Client: The target is a helix-turn-helix protein from Cytophagales.

Target sequence: MALHIGREIEIRYKESGLKLSEFAKRLNTSSRNVYDIFERSEIKTDQLERISKILNFNFFSLYQASGVQEALVPYVTRKEKNNTISIMVELDGQESTLNQWFHKLTLINKAMN

Starting minibinder: MRIIIEVSSQSLKLVIEMLIEVIELLMEAIREGNFDTLERKLRRVAERLVRKHPDAEEVDLDLVIEDDEGRRLFIEINVVRPPN

The two are predicted to dock like this:
Amino acid sequence: MALHIGREIEIRYKESGLKLSEFAKRLNTSSRNVYDIFERSEIKTDQLERISKILNFNFFSLYQASGVQEALVPYVTRKEKNNTISIMVELDGQESTLNQWFHKLTLINKAMN
Amino acid sequence: MRIIIEVSSQSLKLVIEMLIEVIELLMEAIREGNFDTLERKLRRVAERLVRKHPDAEEVDLDLVIEDDEGRRLFIEINVVRPPN
């Protein structure tokens, strides 16, 4: 039987005890998209790596251990090129902190032209 | 009130522009006391920015708004460049 990666992820997800919303949050996605992932027979390698870390299981090993013909090479070639910025703002009853960030980011954006 | 904004993309310029737009829309929503259309507006901005920046394949936005009582509003948006 061919490997169905979405079903394998679903099995280990259920074993993890994580709530669906928490799993979706750690994947930076919606609960709806998590259900879509469980239905997939193929998945991008960067997403599979992220899922493997969250569930503490090496899903890549399933392709090797099952004796399935090697089909992973075309999906492994994507390099991660993500830029991530996270901002936390505490408001003390005024918008001035948000406005300060707005001006800072506008100056940065101008400098990047 | 506590607000957490996280933006990711292949384009750093897009990330900066998205943050600016998020903050502007947040200030508007806070001023009006109305968050009902915030997610829709943010999705439209994300779609426009992905089209504007050819080096971006997607943008991810996670926005958490926590009031003083610890109640949270989550907005999660992922926009992927459409195929040709």

Consultant: Every structure and outcome here reflects a computed view of the interface, not a laboratory measurement.

Client: What does E57Q/F74V do to the binder?

Consultant: It scores about level with the start, which stays. Loop position 57 has no steady target contact with either side chain. The pose shifts, and Val74, on the binder's third strand, grazes target Lys44 and Thr45, where Phe74 makes no lasting contact.

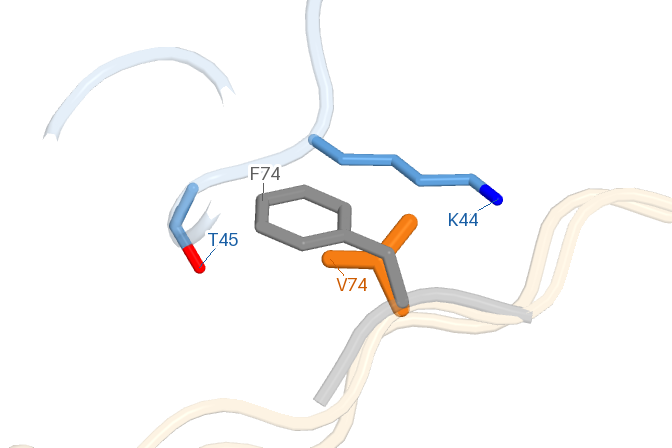
F74V near target Lys44 and Thr45, with the old side chain gray, the new one orange and target residues blue. Only one of the repeated predictions is pictured each time, with dashes for its possible hydrogen bonds; only those that persist from model to model count as bonds in the text.

Client: How about V7I/L12N?

Consultant: It is predicted to bind far more weakly and cannot be placed reliably. In the starting binder, Val7 on the first strand pairs its backbone with target Ile85, and Leu12 on the first helix rests against target Asn83 and Met112. Polar asparagine may suit that methionine poorly, or the larger isoleucine may crowd the strand.

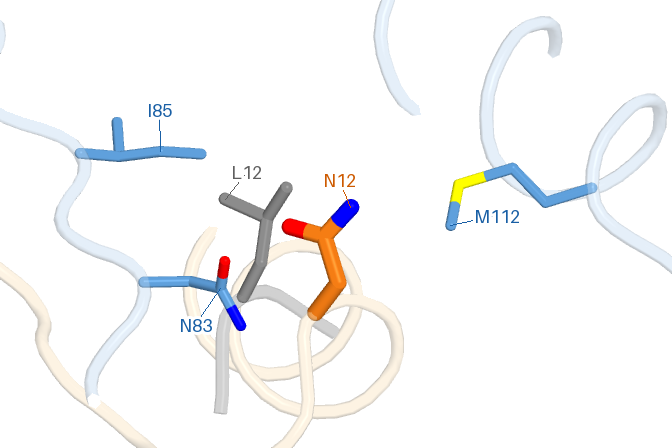
L12N beside target Asn83, Ile85 and Met112.

Client: And R2M/I5H/K13Q?

Consultant: The predicted effect is strongly negative, with no trustworthy pose. Binder Arg2 normally forms a salt bridge with target Glu90, Ile5 pairs with target Ile87, and Lys13 hydrogen-bonds to target Asn109 and Asn113. Losing either positive charge, or putting polar histidine in the strand, could be responsible.

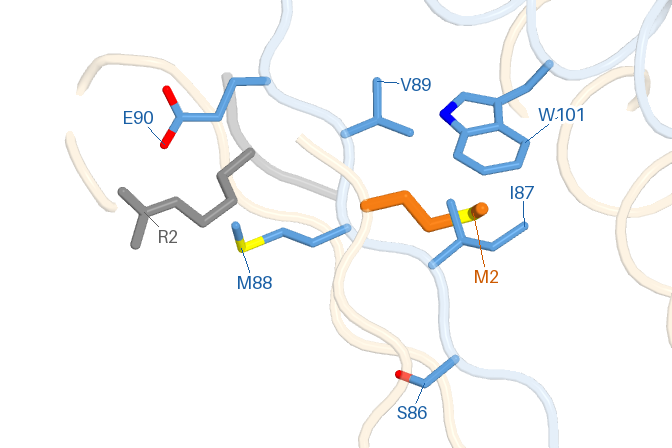
R2M on the earlier pose, near target Met88, Val89 and Glu90.

Client: What happens with E24R/H53Y?

Consultant: This design scores below the start. Binder helix position 24 only brushes target Phe102 either way, and loop position 53 has no steady contact. Elsewhere, binder Gln10 and Lys13 lose hydrogen bonds to target Asn82 and Asn109, respectively, which the changed residues' own contacts don't explain.

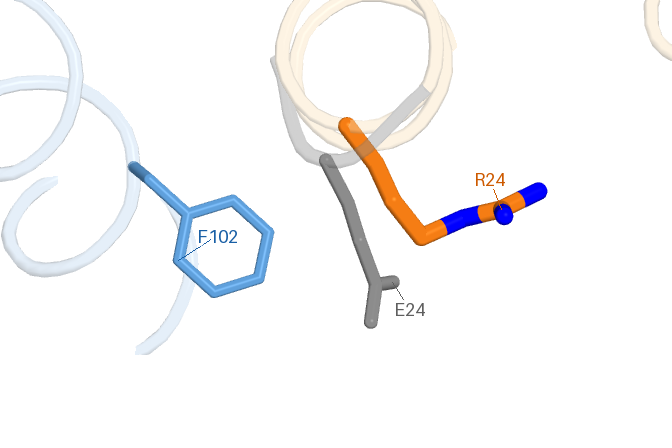
E24R beside target Phe102.

Client: What about I4G/L12A?

Consultant: Predicted binding is about unchanged, so neither change is kept. Gly4 gives up most of the binder's Ile4 packing against target Met88, and Ala12 keeps target Asn83 but loses Met112. New contacts may compensate: binder Glu6 hydrogen-bonds to target Ser86, and Glu24 settles against target Phe102.

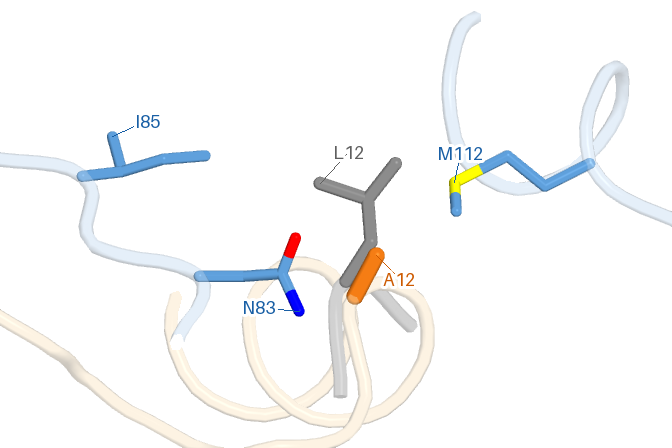
L12A with target Asn83, Ile85 and Met112.

Client: How does Q10H/E17I fare?

Consultant: It roughly ties with the start. In the binder's loop, His10 preserves glutamine's hydrogen bonds to target Asn82 and Asn83, though not its contact with Lys81. Binder helix position 17 hardly reaches target Asn109 in either form, so isoleucine probably has little to bury against.

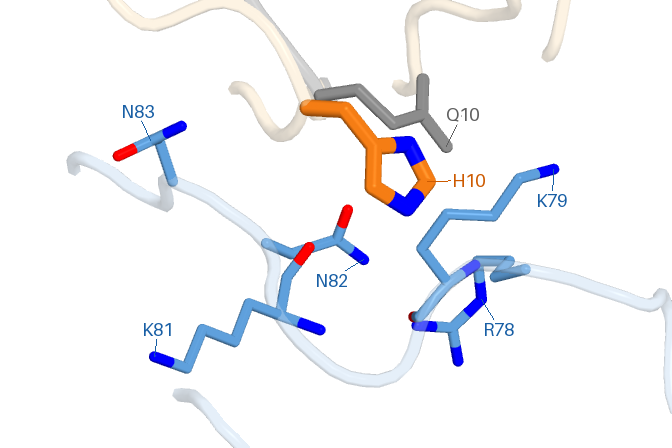
Q10H near target Lys81, Asn82 and Asn83.

Client: And K13E/L19V?

Consultant: It scores far below the start, and its placement is uncertain. Glutamate reverses the charge where binder Lys13 bonds to target Asn109 and Asn113. Valine shortens binder Leu19, which nestles among target Ile85, Ile87 and Leu105. Either change could loosen the helix's hold.

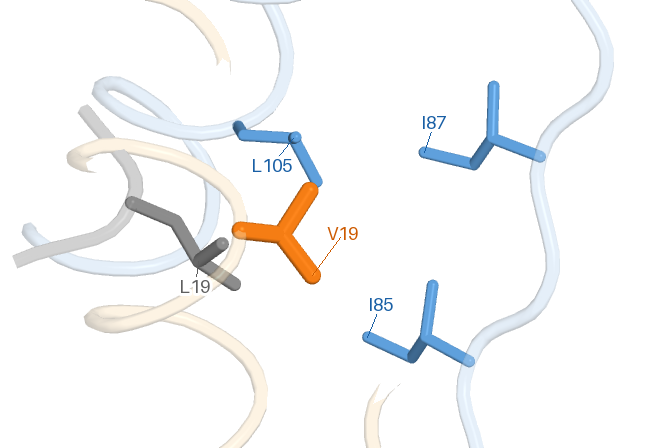
L19V among target Ile85, Ile87 and Leu105.

Client: What comes of I5N/E57W?

Consultant: Much weaker predicted binding, without a dependable pose. Binder Glu57 has no steady target contact, so suspicion falls on Ile5. It pairs with target Ile87 through the backbone, but side chains still matter: asparagine favors a strand much less than isoleucine does.

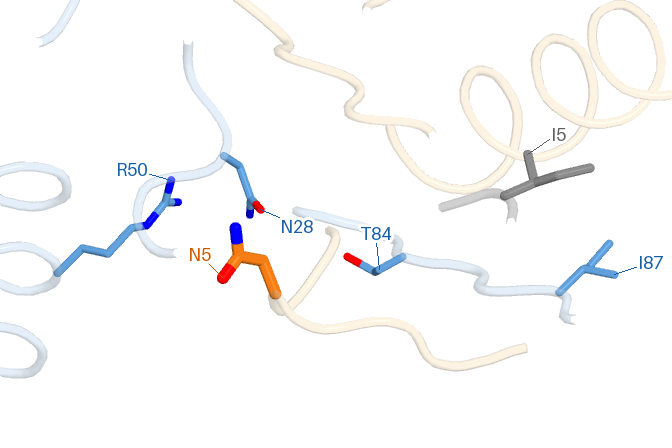
I5N on the earlier pose, with target Thr84 and Ile87.

Client: What does R2K/I3V do?

Consultant: The predicted effect is neutral. Binder Lys2 still touches target Glu90 but loses arginine's salt bridge and its contact with target Met88. Val3 keeps the backbone pairing with target Val89, and binder Leu26 gains contact with target Leu98.

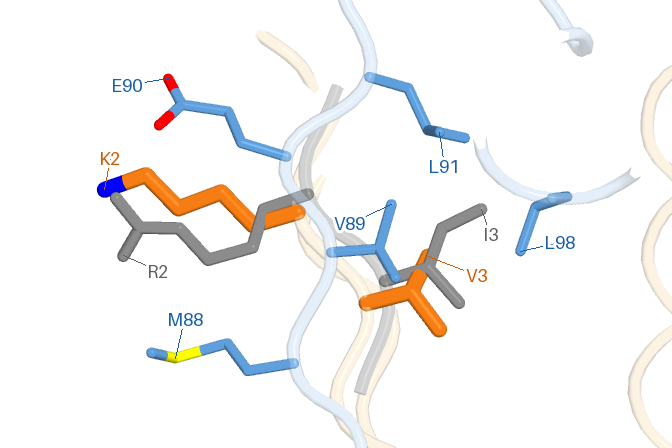
R2K/I3V along target Met88, Val89, Glu90 and Leu91.

Client: And R2Y/I5V?

Consultant: It scores alongside the start, still the best design so far. Binder Tyr2 leans on target Glu90, again suggesting that the salt bridge is dispensable. Val5 stays paired with target Ile87, plausibly because valine, like isoleucine, is hydrophobic and branched near the backbone, which suits a strand.

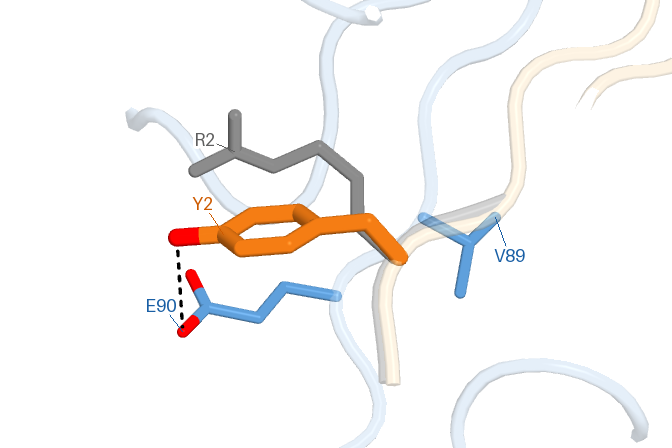
R2Y beside target Val89 and Glu90.

Client: How about I4F/E6Q/E24S?

Consultant: It is predicted to bind more tightly and becomes the best design so far. Binder position 4 trades target Met88 for Tyr13, Tyr35 and Ser86. Where Glu6 simply lies against target Thr84 and Ser86, Gln6 hydrogen-bonds to target Tyr13, Ser86 and the backbone of Leu18 and Leu20, perhaps helped by an amide that both donates and accepts.

Binder Ser24 sits more fully against target Phe102, and binder Asp60 gains a salt bridge to target Lys19. No single change can take the credit.

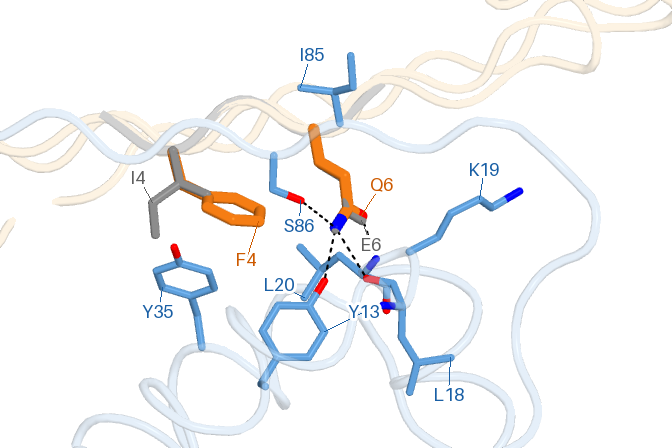
I4F/E6Q with target Tyr13, Leu18, Leu20, Tyr35 and Ser86.

Client: Building on that, what does F4V/V50I do?

Consultant: The predicted effect is large and positive, so both changes are carried forward. Binder Val4 lies against target Met88 and Glu90, leaving phenylalanine's partners behind. The strand pairing slides by two residues: binder Ile3 now pairs with target Leu91 instead of Val89, which pairs with binder Ile5.

The smaller valine may favor this alignment. Position 50, in the binder's second helix, has no steady target contact before or after, though it could act indirectly.

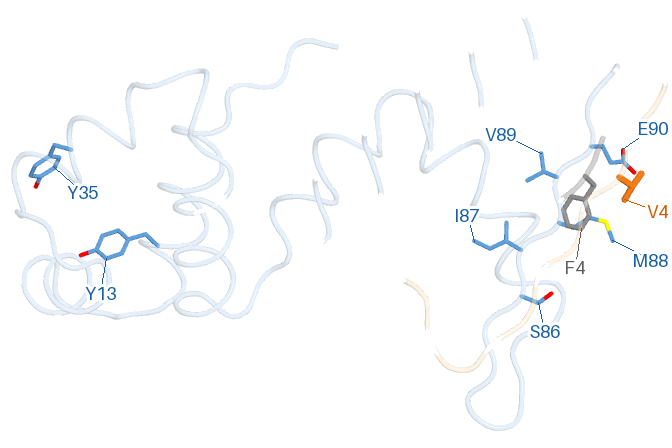
F4V with target Tyr13, Tyr35, Met88 and Glu90.

Client: What about I3Y/L19I?

Consultant: It scores far below the best design so far. Binder Tyr3 keeps its pairing with target Leu91 and also reaches Leu98, while Ile19 adds target Val89 to Ile87 and Leu105. Binder Met1 loses target Gly93, but the contacts hardly explain so large a drop.

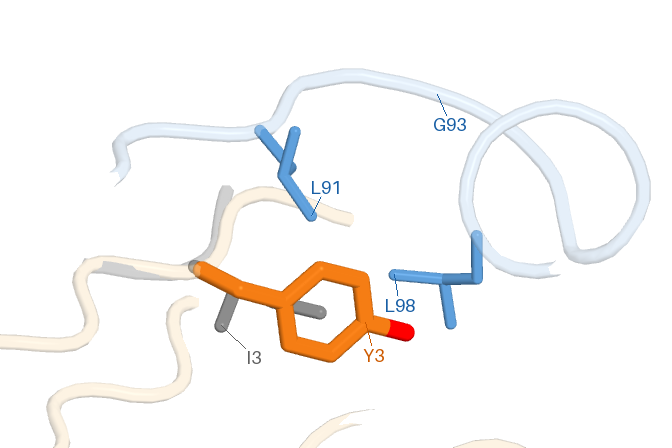
I3Y near target Leu91, Gly93 and Leu98.

Client: And V4F/Q6E/S8T?

Consultant: This design is predicted to bind much more weakly. Binder position 4 moves from target Met88 and Glu90 to Ser86 and Met88, position 6 from target Met88 to Thr84 and Ser86, and position 8 from target Ser86 to Thr84. The strand has slid back to its earlier alignment. That fits phenylalanine disfavoring the newer one, although the accompanying changes may contribute.

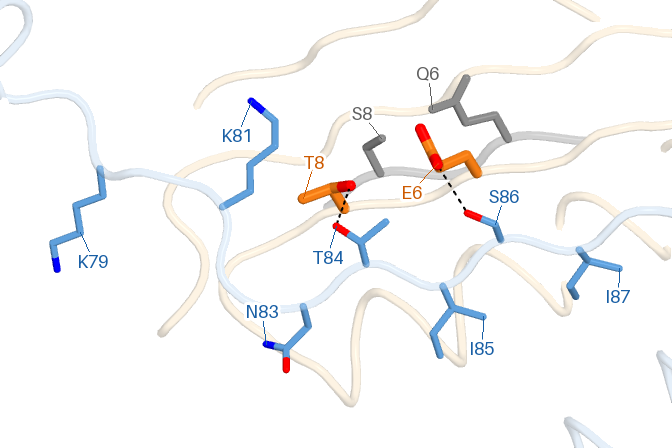
Q6E/S8T near target Thr84, Ile85 and Ser86.

Client: How does E17D/P82R fare?

Consultant: Its predicted effect is negative. Binder Asp17 hydrogen-bonds to target Asn109, which Glu17 only skims, but binder Lys13 loses its bond to that residue's backbone. The exchange may be a poor one. Binder loop position 82 makes no lasting contact either way.

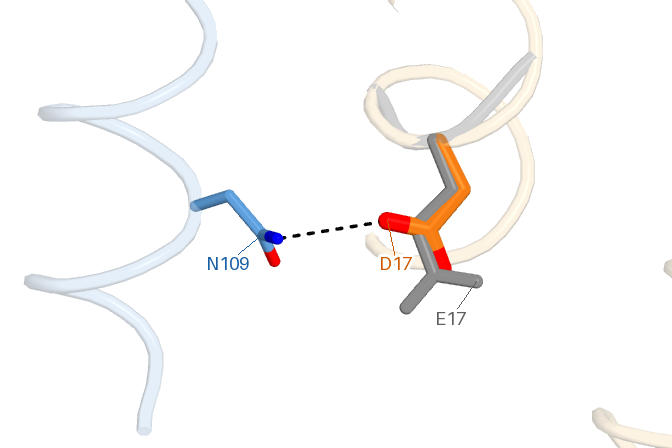
E17D beside target Asn109.

Client: What happens with L12V/I20M?

Consultant: It falls below the best design so far in predicted binding. Binder Val12 keeps target Ile85 and Met112, and the longer Met20 adds target Thr106 to Phe102, Leu105 and Asn109. Binder Lys13 again loses its bond to the backbone of target Asn109, which may outweigh the extra packing.

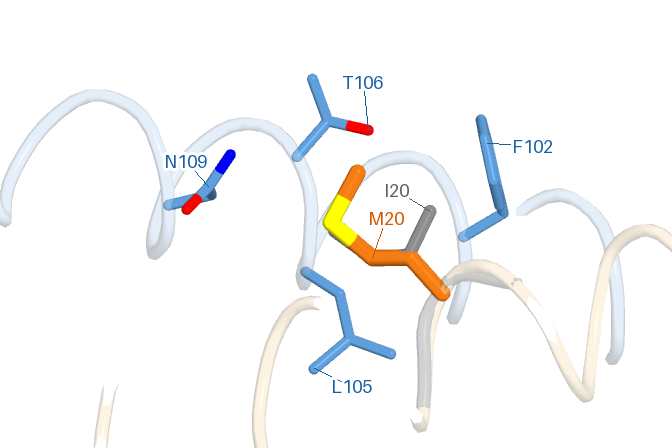
I20M among target Phe102, Leu105, Thr106 and Asn109.

Client: And L19M/I23V?

Consultant: Binding is expected to be far weaker. The pose shifts, and binder Met19 adds target Ile85 to its neighbors, while the shorter Val23 keeps target Leu98 and Phe102 but loses Trp101. Poorer filling of that aromatic patch is a plausible cause, though the methionine may share the blame.

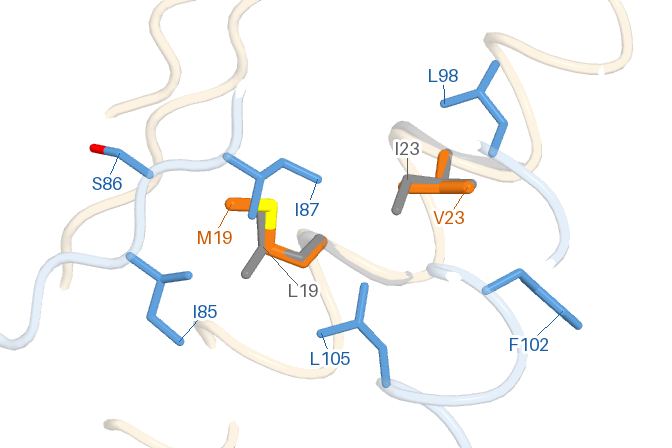
L19M/I23V with target Ile85, Ile87, Leu98, Phe102 and Leu105.

Client: What does I3G/V4L/I5Q do?

Consultant: It scores far below the best design so far, and no reliable pose emerges. The binder residues it replaces pair with target Leu91 and Val89 and cover Met88 and Glu90. All three are strand formers, so flexible glycine and polar glutamine may undermine the shared sheet.

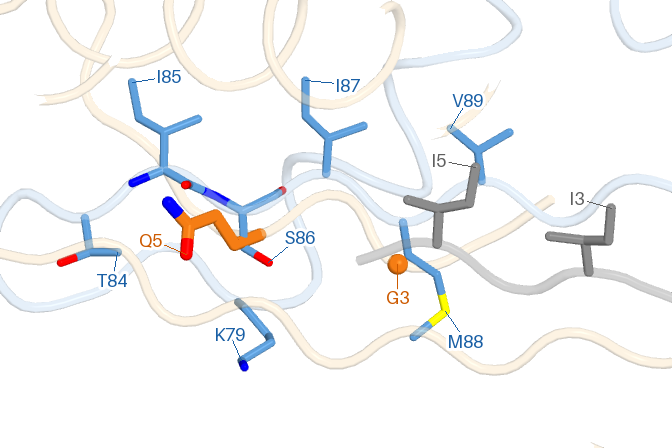
I3G/I5Q on the earlier pose, with target Ile87, Met88 and Val89.

Client: How about Q6M/V15H?

Consultant: The predicted effect is sharply negative. Binder Met6 touches target Met88 just as glutamine does. His15, in the helix, keeps valine's contact with target Ile87 and bonds to the backbone of target Ile85. However, binder Leu12 loses target Ile85 and binder Leu19 loses target Ile87, suggesting that a bulky polar ring disturbs this hydrophobic cluster.

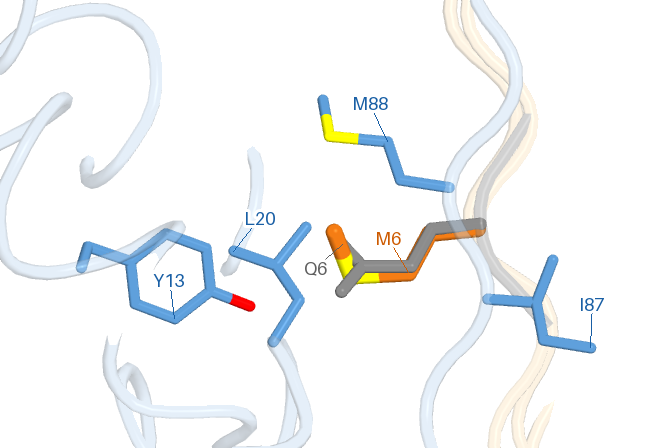
Q6M with target Tyr13, Leu20, Ile87 and Met88.

Client: Which design is best overall?

Consultant: The one carrying I4V/E6Q/E24S/V50I relative to the start. It is predicted to bind far more tightly than the starting binder, with a confidently modelled interface.

Final sequence: MRIVIQVSSQSLKLVIEMLIEVISLLMEAIREGNFDTLERKLRRVAERLIRKHPDAEEVDLDLVIEDDEGRRLFIEINVVRPPN

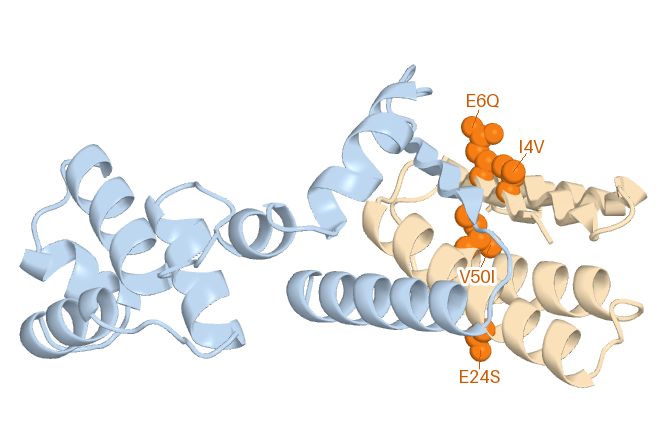
The final complex, with the target pale blue, the binder pale orange and side chains that differ from the start as orange spheres.

Client: What does this target want from a binder?

Consultant: The predictions favor a strand that extends the target's sheet, with binder positions 3, 5, 7 and 9 pairing with target Leu91, Val89, Ile87 and Ile85. Branched hydrophobic residues suit positions 3, 5 and 7, and compact valine at 4 accompanies the preferred alignment.

They also favor a hydrophobic helix face: binder Leu12, Val15 and Leu19 against target Ile85 and Ile87, and binder Ile16, Ile20, Ile23 and Met27 along the target helix from Leu98 to Met112. Binder Lys13 adds hydrogen bonds to target Asn109 and Asn113 that appear worth preserving. Binder positions 2 and 10 look tolerant, at least in the starting alignment.

The changes come in groups, so the cautions are inferences. In the binder, avoid polar residues at 5, histidine at 15, shortening Ile23, and replacing Lys13 or Leu19. Extra contacts alone do not promise tighter predicted binding, especially when they displace existing ones.